Nanobody design against a (+)-neomenthol dehydrogenase-like protein

The target was a (+)-neomenthol dehydrogenase-like protein from Pentapetalae, possibly just one domain of it.

Target sequence: MAETITTPATNRFAVVTGANKGIGLEICRQLASNGVMVVLTARDEKRGIEAVEKLKASGLSDHVVFHQLDVGEPDSIASLADFIKTQFGKLDILV

Starting nanobody: QVQLVESGGGLVQPGRSLRLSCAASGYTIEYKAVAWYRQAPGKQRELVASILSNGYTNYADSVKGRFTISRDNGKNTVYLQMNSLKPEDTAVYYCNVKQKNYWGQGTQVTVSS

This is the structural model for those sequences.
């Protein structure tokens, strides 16, 4: 059970795990198309960057950035958490 | 291996401008977030400005409107344009690549009459 304290904000921020292909990539596309700032994550940096380039080609580059994430590595998780805190200050959506 | 080299610091009078550069080597920063931090003697490092790969920027309230962060991916470099400098801006300025937690060695900025 998680208690979430939310304040309405003008921008929404999302992290999508395993997002370099398939359902994850399509979720990134749909969120970015709706004006959500999306952090597209993947374990493999090269494949994650390729996925961002696909979304950039679709005109969505202003709403997508890449961050590496290996959910099995504590340092990788901590790096992403610090990134979200320092760059956005909050996280609205986690997929 | 990433090396980050800050440059452009110096001694300037209040109200003047400086442009800091952070040149990366051994690694391409195009898809990375880069931040400038500063540390005055006896103080903790504080975030000054950051820029994401898509151009999204953040600024500390104390520098908003005076400092501008930018990136030139062709030169693998991030800049901090510092206008209307105040004595309170005196610090060592550090460049940081957020996703790898790599730091440069810093460049001194001193704003003094």
């Amino acid at each position: 059970m998680a208690e979430t304290i939310t304040t309405p904000a003008t921008n929404r921020f999302a992290v999508v795990t395993g997002a370099n292909k398939g359902i994850g990539l399509e979720i990134c596309r749909q969120l970015a198309s709706n004006g959500v700032m999306v952090v597209l994550t993947a374990r493999d940096e090269k494949r994650g960057i390729e996925a961002v380039e696909k979304l950039k080609a679709s005109g969505l580059s202003d709403h997508v950035v890449f961050h590496q994430l290996d959910v099995g590595e504590p340092d990788s998780i901590a790096s992403l958490a610090d990134f979200i805190k320092t760059q956005f200050g909050k996280l609205d959506i986690l997929v | 291996q990433v090396q980050l080299v800050e440059s452009g610091g110096g001694l300037v009078q209040p109200g003047r401008s400086l442009r800091l550069s952070c040149a990366a080597s051994g690694y391409t920063i195009e898809y990375k977030a880069v931040a400038w931090y500063r540390q005055a003697p006896g103080k903790q490092r504080e975030l000054v400005a950051s820029i994401l790969s898509n151009g999204y920027t953040n600024y500390a309230d104390s520098v908003k409107g005076r400092f501008t962060i930018s990136r030139d991916n062709g030169k693998n470099t991030v800049y901090l344009q510092m206008n209307s400098l105040k004595p309170e801006d005196t610090a060592v300025y550090y460049c940081n690549v957020k996703q790898k937690n790599y730091w440069g060695q810093g460049t001194q900025v001193t704003v003094s009459s």

Residues were numbered sequentially along each chain, without an antibody numbering scheme. The site spanned helices and strands of the target. Phe13, Met37, Val65, Phe83 and Phe88 formed a hydrophobic surface, with polar Gln87 and Asp62 nearby, while one helix presented Glu45, Ile49, Glu53 and Lys56.

All structures and outcomes here came from prediction, and none was confirmed by experiment. Each candidate carried swaps in the nanobody and was compared with the reference, the best design up to that point.

The first candidate had phenylalanine in place of Tyr31, leucine in place of Ala33 and alanine in place of Leu52. In CDR1, Tyr31 had rested on the target's Ile49 and Glu53, hydrogen bonding to the latter, and Ala33 had touched Phe83. Leu52, in CDR2, had lain against the target's Val65, Phe83, Gln87 and Phe88. The modelled interaction became much weaker, and no reliable pose emerged. Shrinking the leucine may have left a hydrophobic gap, although no swap could be blamed individually.

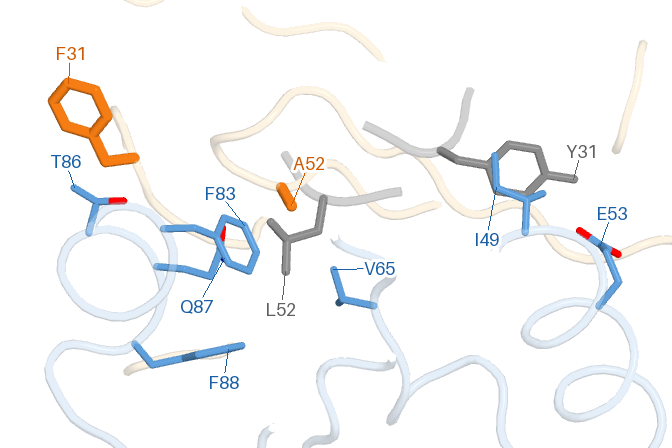
Alanine in place of Leu52 and phenylalanine in place of Tyr31 near the target's Phe83, Phe88, Ile49 and Glu53, with old side chains gray, new ones orange and target residues blue. The close-ups each come from a single predicted structure, whose polar contacts are dashed; only those that persist from model to model count as bonds in the text.

Next came methionine alone in place of Tyr31, the residue against the target's Ile49 and Glu53. This weakened the modelled interaction. Methionine reached the target's Ile49 and Val52 but left Glu53, and the binder's Asn58 lost its hydrogen bond to the Gln87 backbone. A flexible, nonpolar chain apparently could not stand in for the ring and hydroxyl.

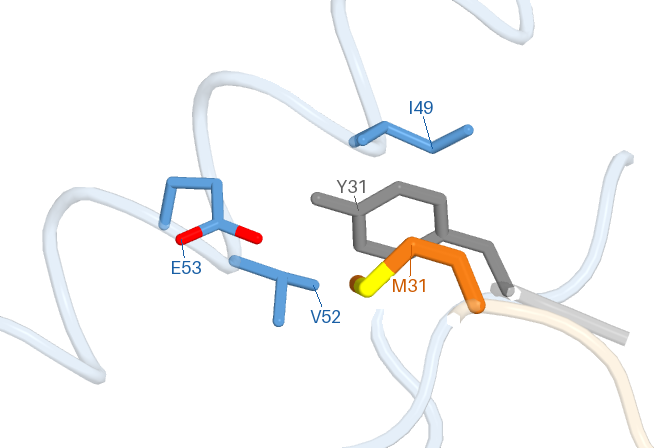
Methionine in place of Tyr31, with the target's Ile49, Val52 and Glu53.

Glutamine in place of Tyr31 put an amide where the ring had met the target's Ile49 and Glu53. The modelled interaction was much weaker, with no dependable placement of the nanobody. Glutamine can donate a hydrogen bond, so that ability alone was probably insufficient here.

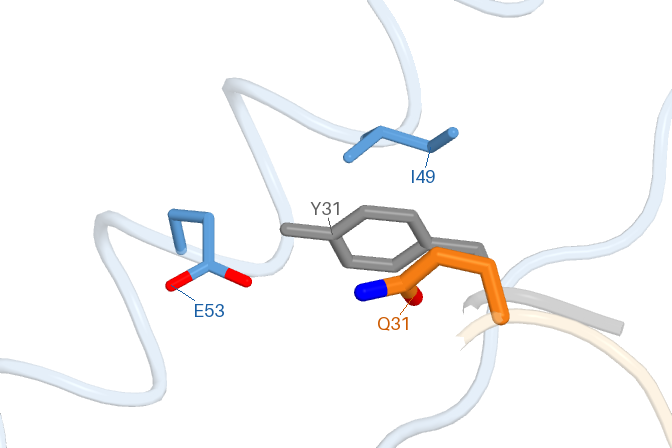
Glutamine in place of Tyr31, with the target's Ile49 and Glu53.

Another candidate paired phenylalanine in place of Tyr31 with histidine in place of Asn58. The tyrosine had hydrogen bonded to the target's Glu53, and the CDR2 asparagine to the side chain and backbone of Gln87. The pair gave a weaker modelled interaction. Phe31 still lay on the target's Ile49 and Glu53 but had no hydroxyl to offer, His58 only grazed Thr86 and Gln87, and the binder's Gln99 left Phe83. Lost hydrogen bonds at either position could have explained the decline.

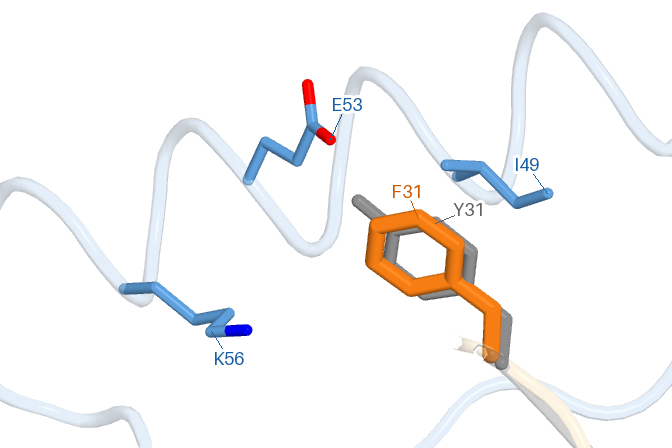
Phenylalanine in place of Tyr31, with the target's Ile49, Glu53 and Lys56.

The starting design then received tyrosine in place of Lys32, alanine in place of Asn54 and phenylalanine in place of Lys98. Lys32 had formed a salt bridge with the target's Glu45. Asn54 had touched Asp62 and Val65 and hydrogen bonded to the Asp62 backbone, while Lys98, in CDR3, had merely brushed Asp82, Phe83, Thr86 and Gln87. The modelled interaction grew stronger, and this candidate became the reference. Tyr32 hydrogen bonded to the target's Glu45, Ala54 sat against Met37 and Asp62, and Phe98 settled onto Asp82, Phe83 and Thr86. An aromatic ring plausibly covered that helix better than lysine had, but the gain belonged to the swaps as a group.

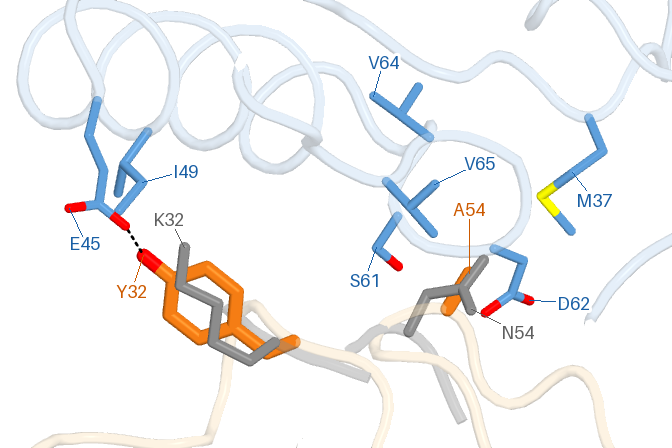
Alanine in place of Asn54 and tyrosine in place of Lys32, with the target's Met37, Asp62 and Glu45.

Glutamate in place of Gln99 changed a CDR3 residue that had touched the target's His67 and Phe83 and hydrogen bonded to the Phe66 backbone. The modelled interaction strengthened, and the swap was carried into the reference. Glu99 kept only the contact with Phe83, so the contacts did not explain the gain.

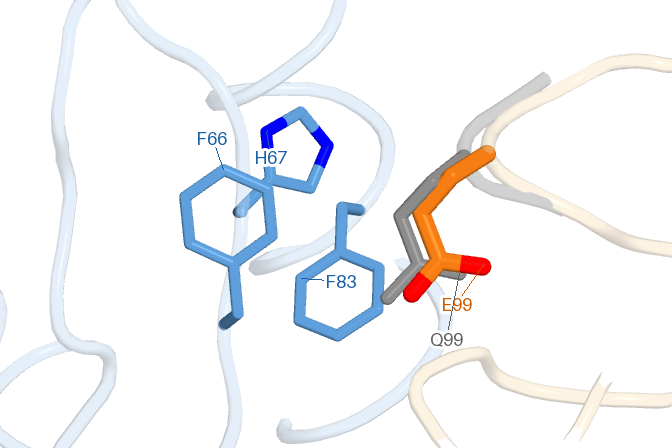
Glutamate in place of Gln99, with the target's Phe66, His67 and Phe83.

The next candidate combined leucine in place of Tyr32, arginine in place of Ala54 and glutamine in place of Phe98. The old residues had met the target at Glu45, at Met37 and Asp62, and along the Phe83 helix, respectively. A much weaker modelled interaction resulted. Leu32 lay on the target's Phe66, Arg54 touched only Asp62, and Gln98 touched Phe83 and hydrogen bonded to Gln87. The binder's Tyr27 gained a hydrogen bond to Glu45 and Tyr31 made extra contacts, but Tyr56 left Phe13 and Glu99 left Phe83. Those gains seemingly could not offset the lost packing.

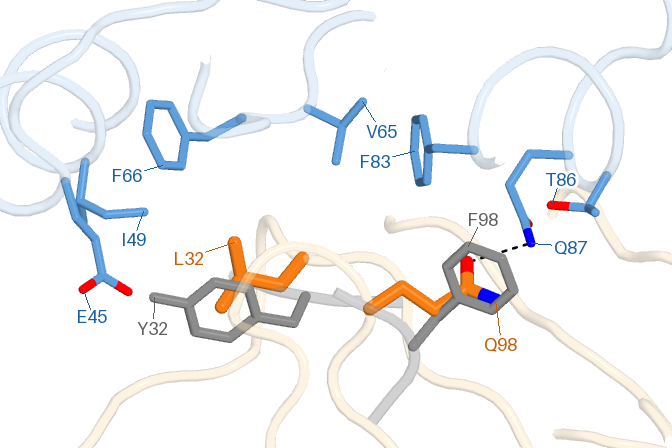
Glutamine in place of Phe98 and leucine in place of Tyr32, with the target's Phe83, Gln87, Glu45 and Phe66.

Leucine in place of Tyr31 was tried with phenylalanine in place of Tyr56. Tyr31 had held the target's Ile49 and Glu53, and Tyr56, in CDR2, had covered Phe13, Met37 and Phe88. The modelled interaction weakened sharply, and the pose was uncertain. Given the earlier results at position 31, the leucine was a likely contributor, though the phenylalanine could not be cleared.

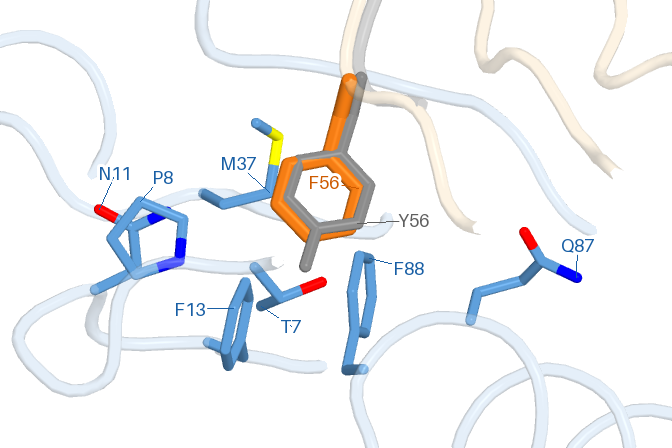
Phenylalanine in place of Tyr56, with the target's Phe13, Met37 and Phe88.

Asparagine went in place of Ser53 and also in place of Lys100. The serine had scarcely reached the target's Val64 and Val65, and the CDR3 lysine had formed a salt bridge with Glu45. This left the modelled interaction much weaker. Asn53 hydrogen bonded to the target backbone at Ser61 and Val64, while Asn100 found no stable partner. The binder's Tyr31 gained other contacts but lost its hydrogen bond to Glu53, and Leu52 and Glu99 both left Phe83. The missing salt bridge, a shifted fit, or both may have been responsible.

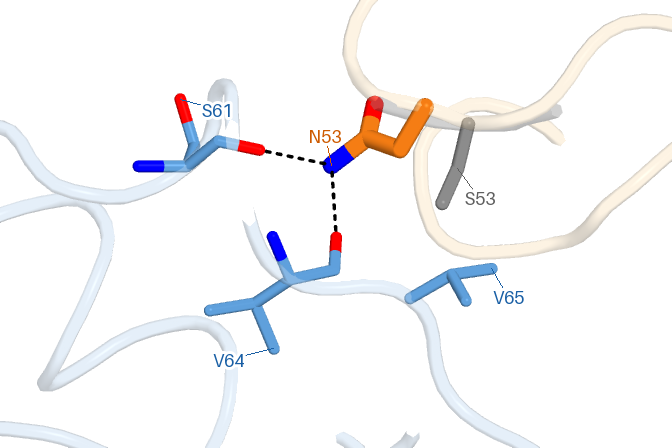
Asparagine in place of Ser53, with the target's Ser61, Val64 and Val65.

Glutamine in place of Glu30, tyrosine in place of Leu52 and leucine in place of Ser53 came together. Glu30 had formed a salt bridge with the target's Lys56 while lying near the like-charged Glu53. Leu52 had sat among Val65, Phe83, Gln87 and Phe88, and Ser53 had skimmed Val64 and Val65. The modelled interaction was far weaker, and no trustworthy pose was found. Larger side chains at adjacent positions might have crowded the target's strand.

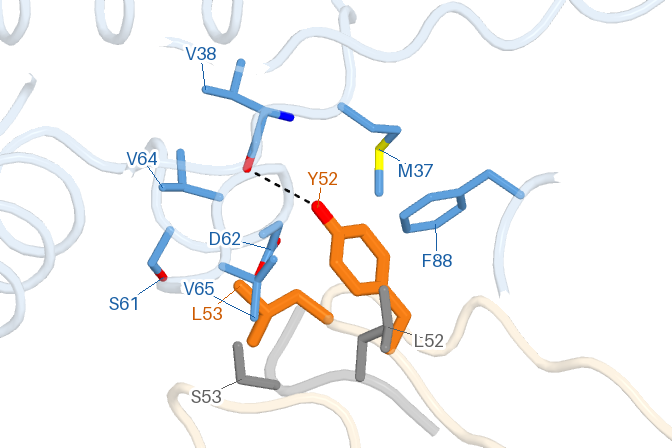
Tyrosine in place of Leu52 and leucine in place of Ser53, with the target's Met37, Val64, Val65 and Phe88.

Threonine in place of Tyr32 altered only the residue hydrogen bonded to the target's Glu45. The modelled interaction became much weaker, with no confident binding orientation. Threonine also carries a hydroxyl, but probably on too short a side chain to reach the glutamate.

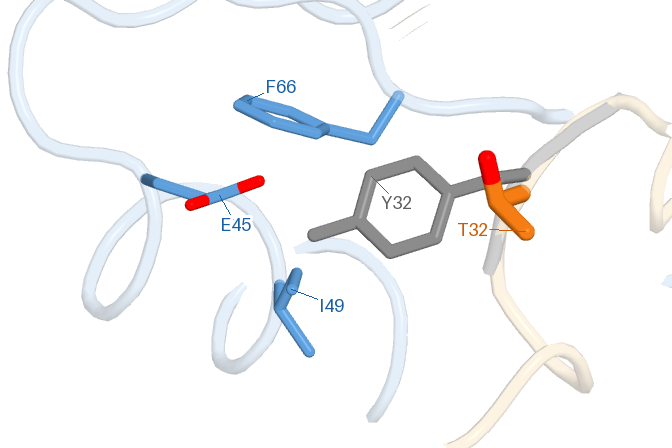
Threonine in place of Tyr32, laid onto the earlier design's pose, with the target's Glu45, Ile49 and Phe66.

A further candidate had glutamine in place of Glu30, isoleucine in place of Ala54 and asparagine in place of Tyr56. Glu30 had paired with the target's Lys56, Ala54 had touched Met37 and Asp62, and Tyr56 had covered Phe13, Met37 and Phe88. The combination weakened the modelled interaction greatly. Gln30 made no lasting contact, Ile54 additionally reached the target's Val65, and Asn56 just grazed Met37. The binder's Asn58 also lost its bond to the Gln87 backbone. Uncovering the hydrophobic surface and losing the salt bridge were both plausible costs.

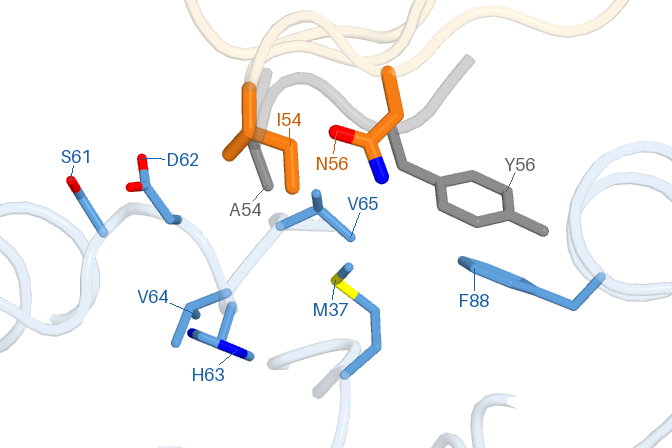
Isoleucine in place of Ala54 and asparagine in place of Tyr56, with the target's Met37, Asp62, Val65 and Phe88.

Lysine in place of Tyr31 put a positive charge at the position facing the target's Ile49 and Glu53. The modelled interaction came out much weaker, and the nanobody could not be placed reliably. An opposite charge for Glu53 was apparently no substitute for tyrosine's flat ring and hydroxyl.

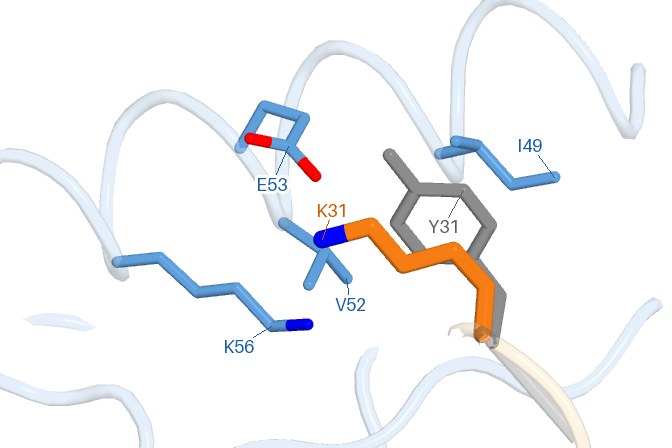
Lysine in place of Tyr31, laid onto the earlier design's pose, with the target's Ile49, Glu53 and Lys56.

Lysine in place of Tyr27 was combined with serine in place of Ala33. These CDR1 residues had made only faint contact, Tyr27 with the target's Glu45 and Ala33 with Phe83 and Gln87. The modelled interaction got stronger, and both swaps entered the reference. Lys27 had no consistent partner and Ser33 only brushed Phe83, so direct contacts gave no explanation. Added positive charge might have suited the acidic helix from a distance.

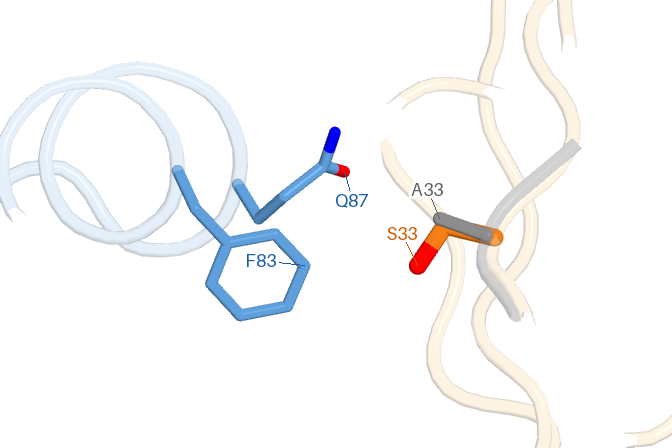
Serine in place of Ala33, with the target's Phe83 and Gln87.

The following candidate carried phenylalanine in place of Tyr32, tyrosine in place of Ala54 and aspartate in place of Tyr56. Tyr32 had leaned on and hydrogen bonded to the target's Glu45, Ala54 had touched Met37 and Asp62, and Tyr56 had lain over Phe13, Met37 and Phe88. The modelled interaction was much weaker and the pose unresolved. A lost hydroxyl, added bulk and a charge facing hydrophobic residues were all possible causes.

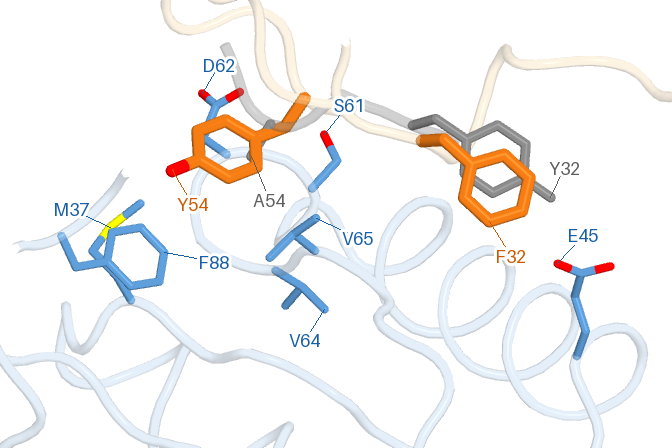
Tyrosine in place of Ala54 and phenylalanine in place of Tyr32, with the target's Met37, Asp62 and Glu45.

Isoleucine in place of Tyr31 and leucine in place of Tyr56 exchanged rings for branched chains against the target's Ile49 and Glu53, and its Phe13, Met37 and Phe88, respectively. The modelled interaction turned much weaker. Leu56 kept the same partners, whereas Ile31 touched only Ile49, and the binder's Tyr32 no longer leaned on Glu45. This suggested that the loss lay in CDR1, without proving it.

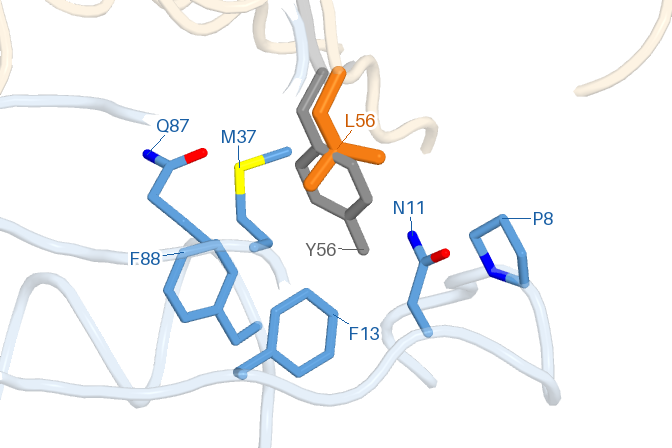
Leucine in place of Tyr56, with the target's Phe13, Met37 and Phe88.

Arginine in place of Ala54 was paired with tyrosine in place of Phe98. The alanine had sat by the target's Met37 and Asp62, and the phenylalanine on Asp82, Phe83 and Thr86. A far weaker modelled interaction followed, without a credible pose. Arginine may have been too large, though neither its effect nor that of the added hydroxyl was isolated.

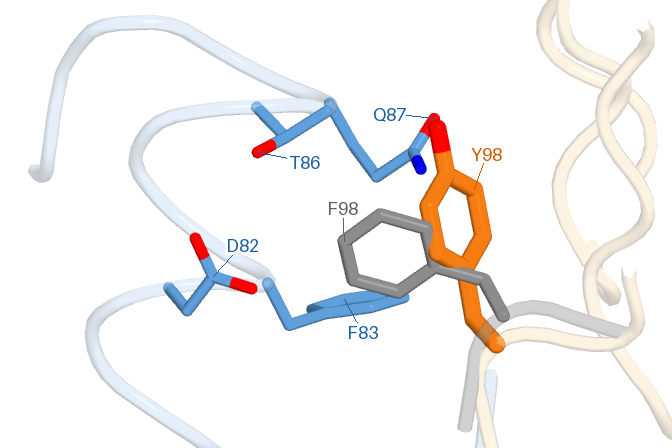
Tyrosine in place of Phe98, laid onto the earlier design's pose, with the target's Asp82, Phe83, Thr86 and Gln87.

The best design overall was the reference carrying Lys27, Tyr32, Ser33, Ala54, Phe98 and Glu99. Its interface was confidently predicted, and its modelled interaction was much stronger than the starting nanobody's.

Final nanobody: QVQLVESGGGLVQPGRSLRLSCAASGKTIEYYSVAWYRQAPGKQRELVASILSAGYTNYADSVKGRFTISRDNGKNTVYLQMNSLKPEDTAVYYCNVFEKNYWGQGTQVTVSS

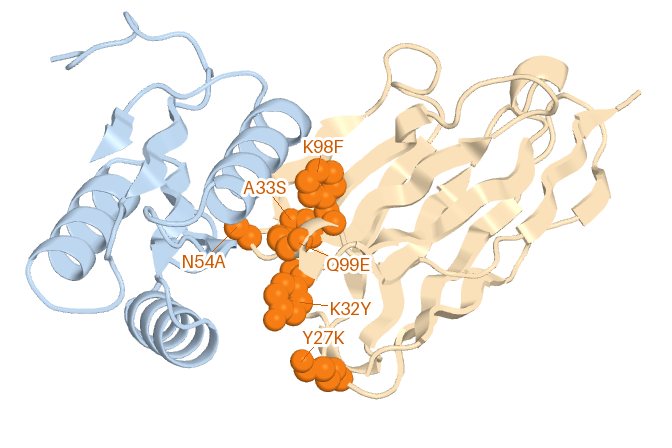
The whole final complex, with the target pale blue, the binder pale orange and side chains that differ from the start as orange spheres.

Against the target's acidic helix, the predictions favored tyrosine at binder positions 31 and 32, whose rings and hydroxyls met Ile49, Glu53 and Glu45. These preferences had the most direct support, from single swaps. Flanking salt bridges joined the binder's Glu30 to Lys56 and its Lys100 to Glu45.

On the target's hydrophobic surface, the predictions favored Leu52 among Val65, Phe83 and Phe88, Tyr56 over Phe13, Met37 and Phe88, Phe98 on the Phe83 helix, and a small residue at binder position 54. The binder's Ser50 and Asn58 supplied hydrogen bonds to Gln87. Evidence here was less direct, since these positions were changed only in groups or not at all. Glutamate was preferred to glutamine at position 99, for reasons the contacts did not reveal.

The predictions argued against replacing Tyr31 or shortening Tyr32 and, more tentatively, against resizing Leu52, adding bulk at 53 or 54, putting small polar residues at 56, or giving up the flanking salt bridges.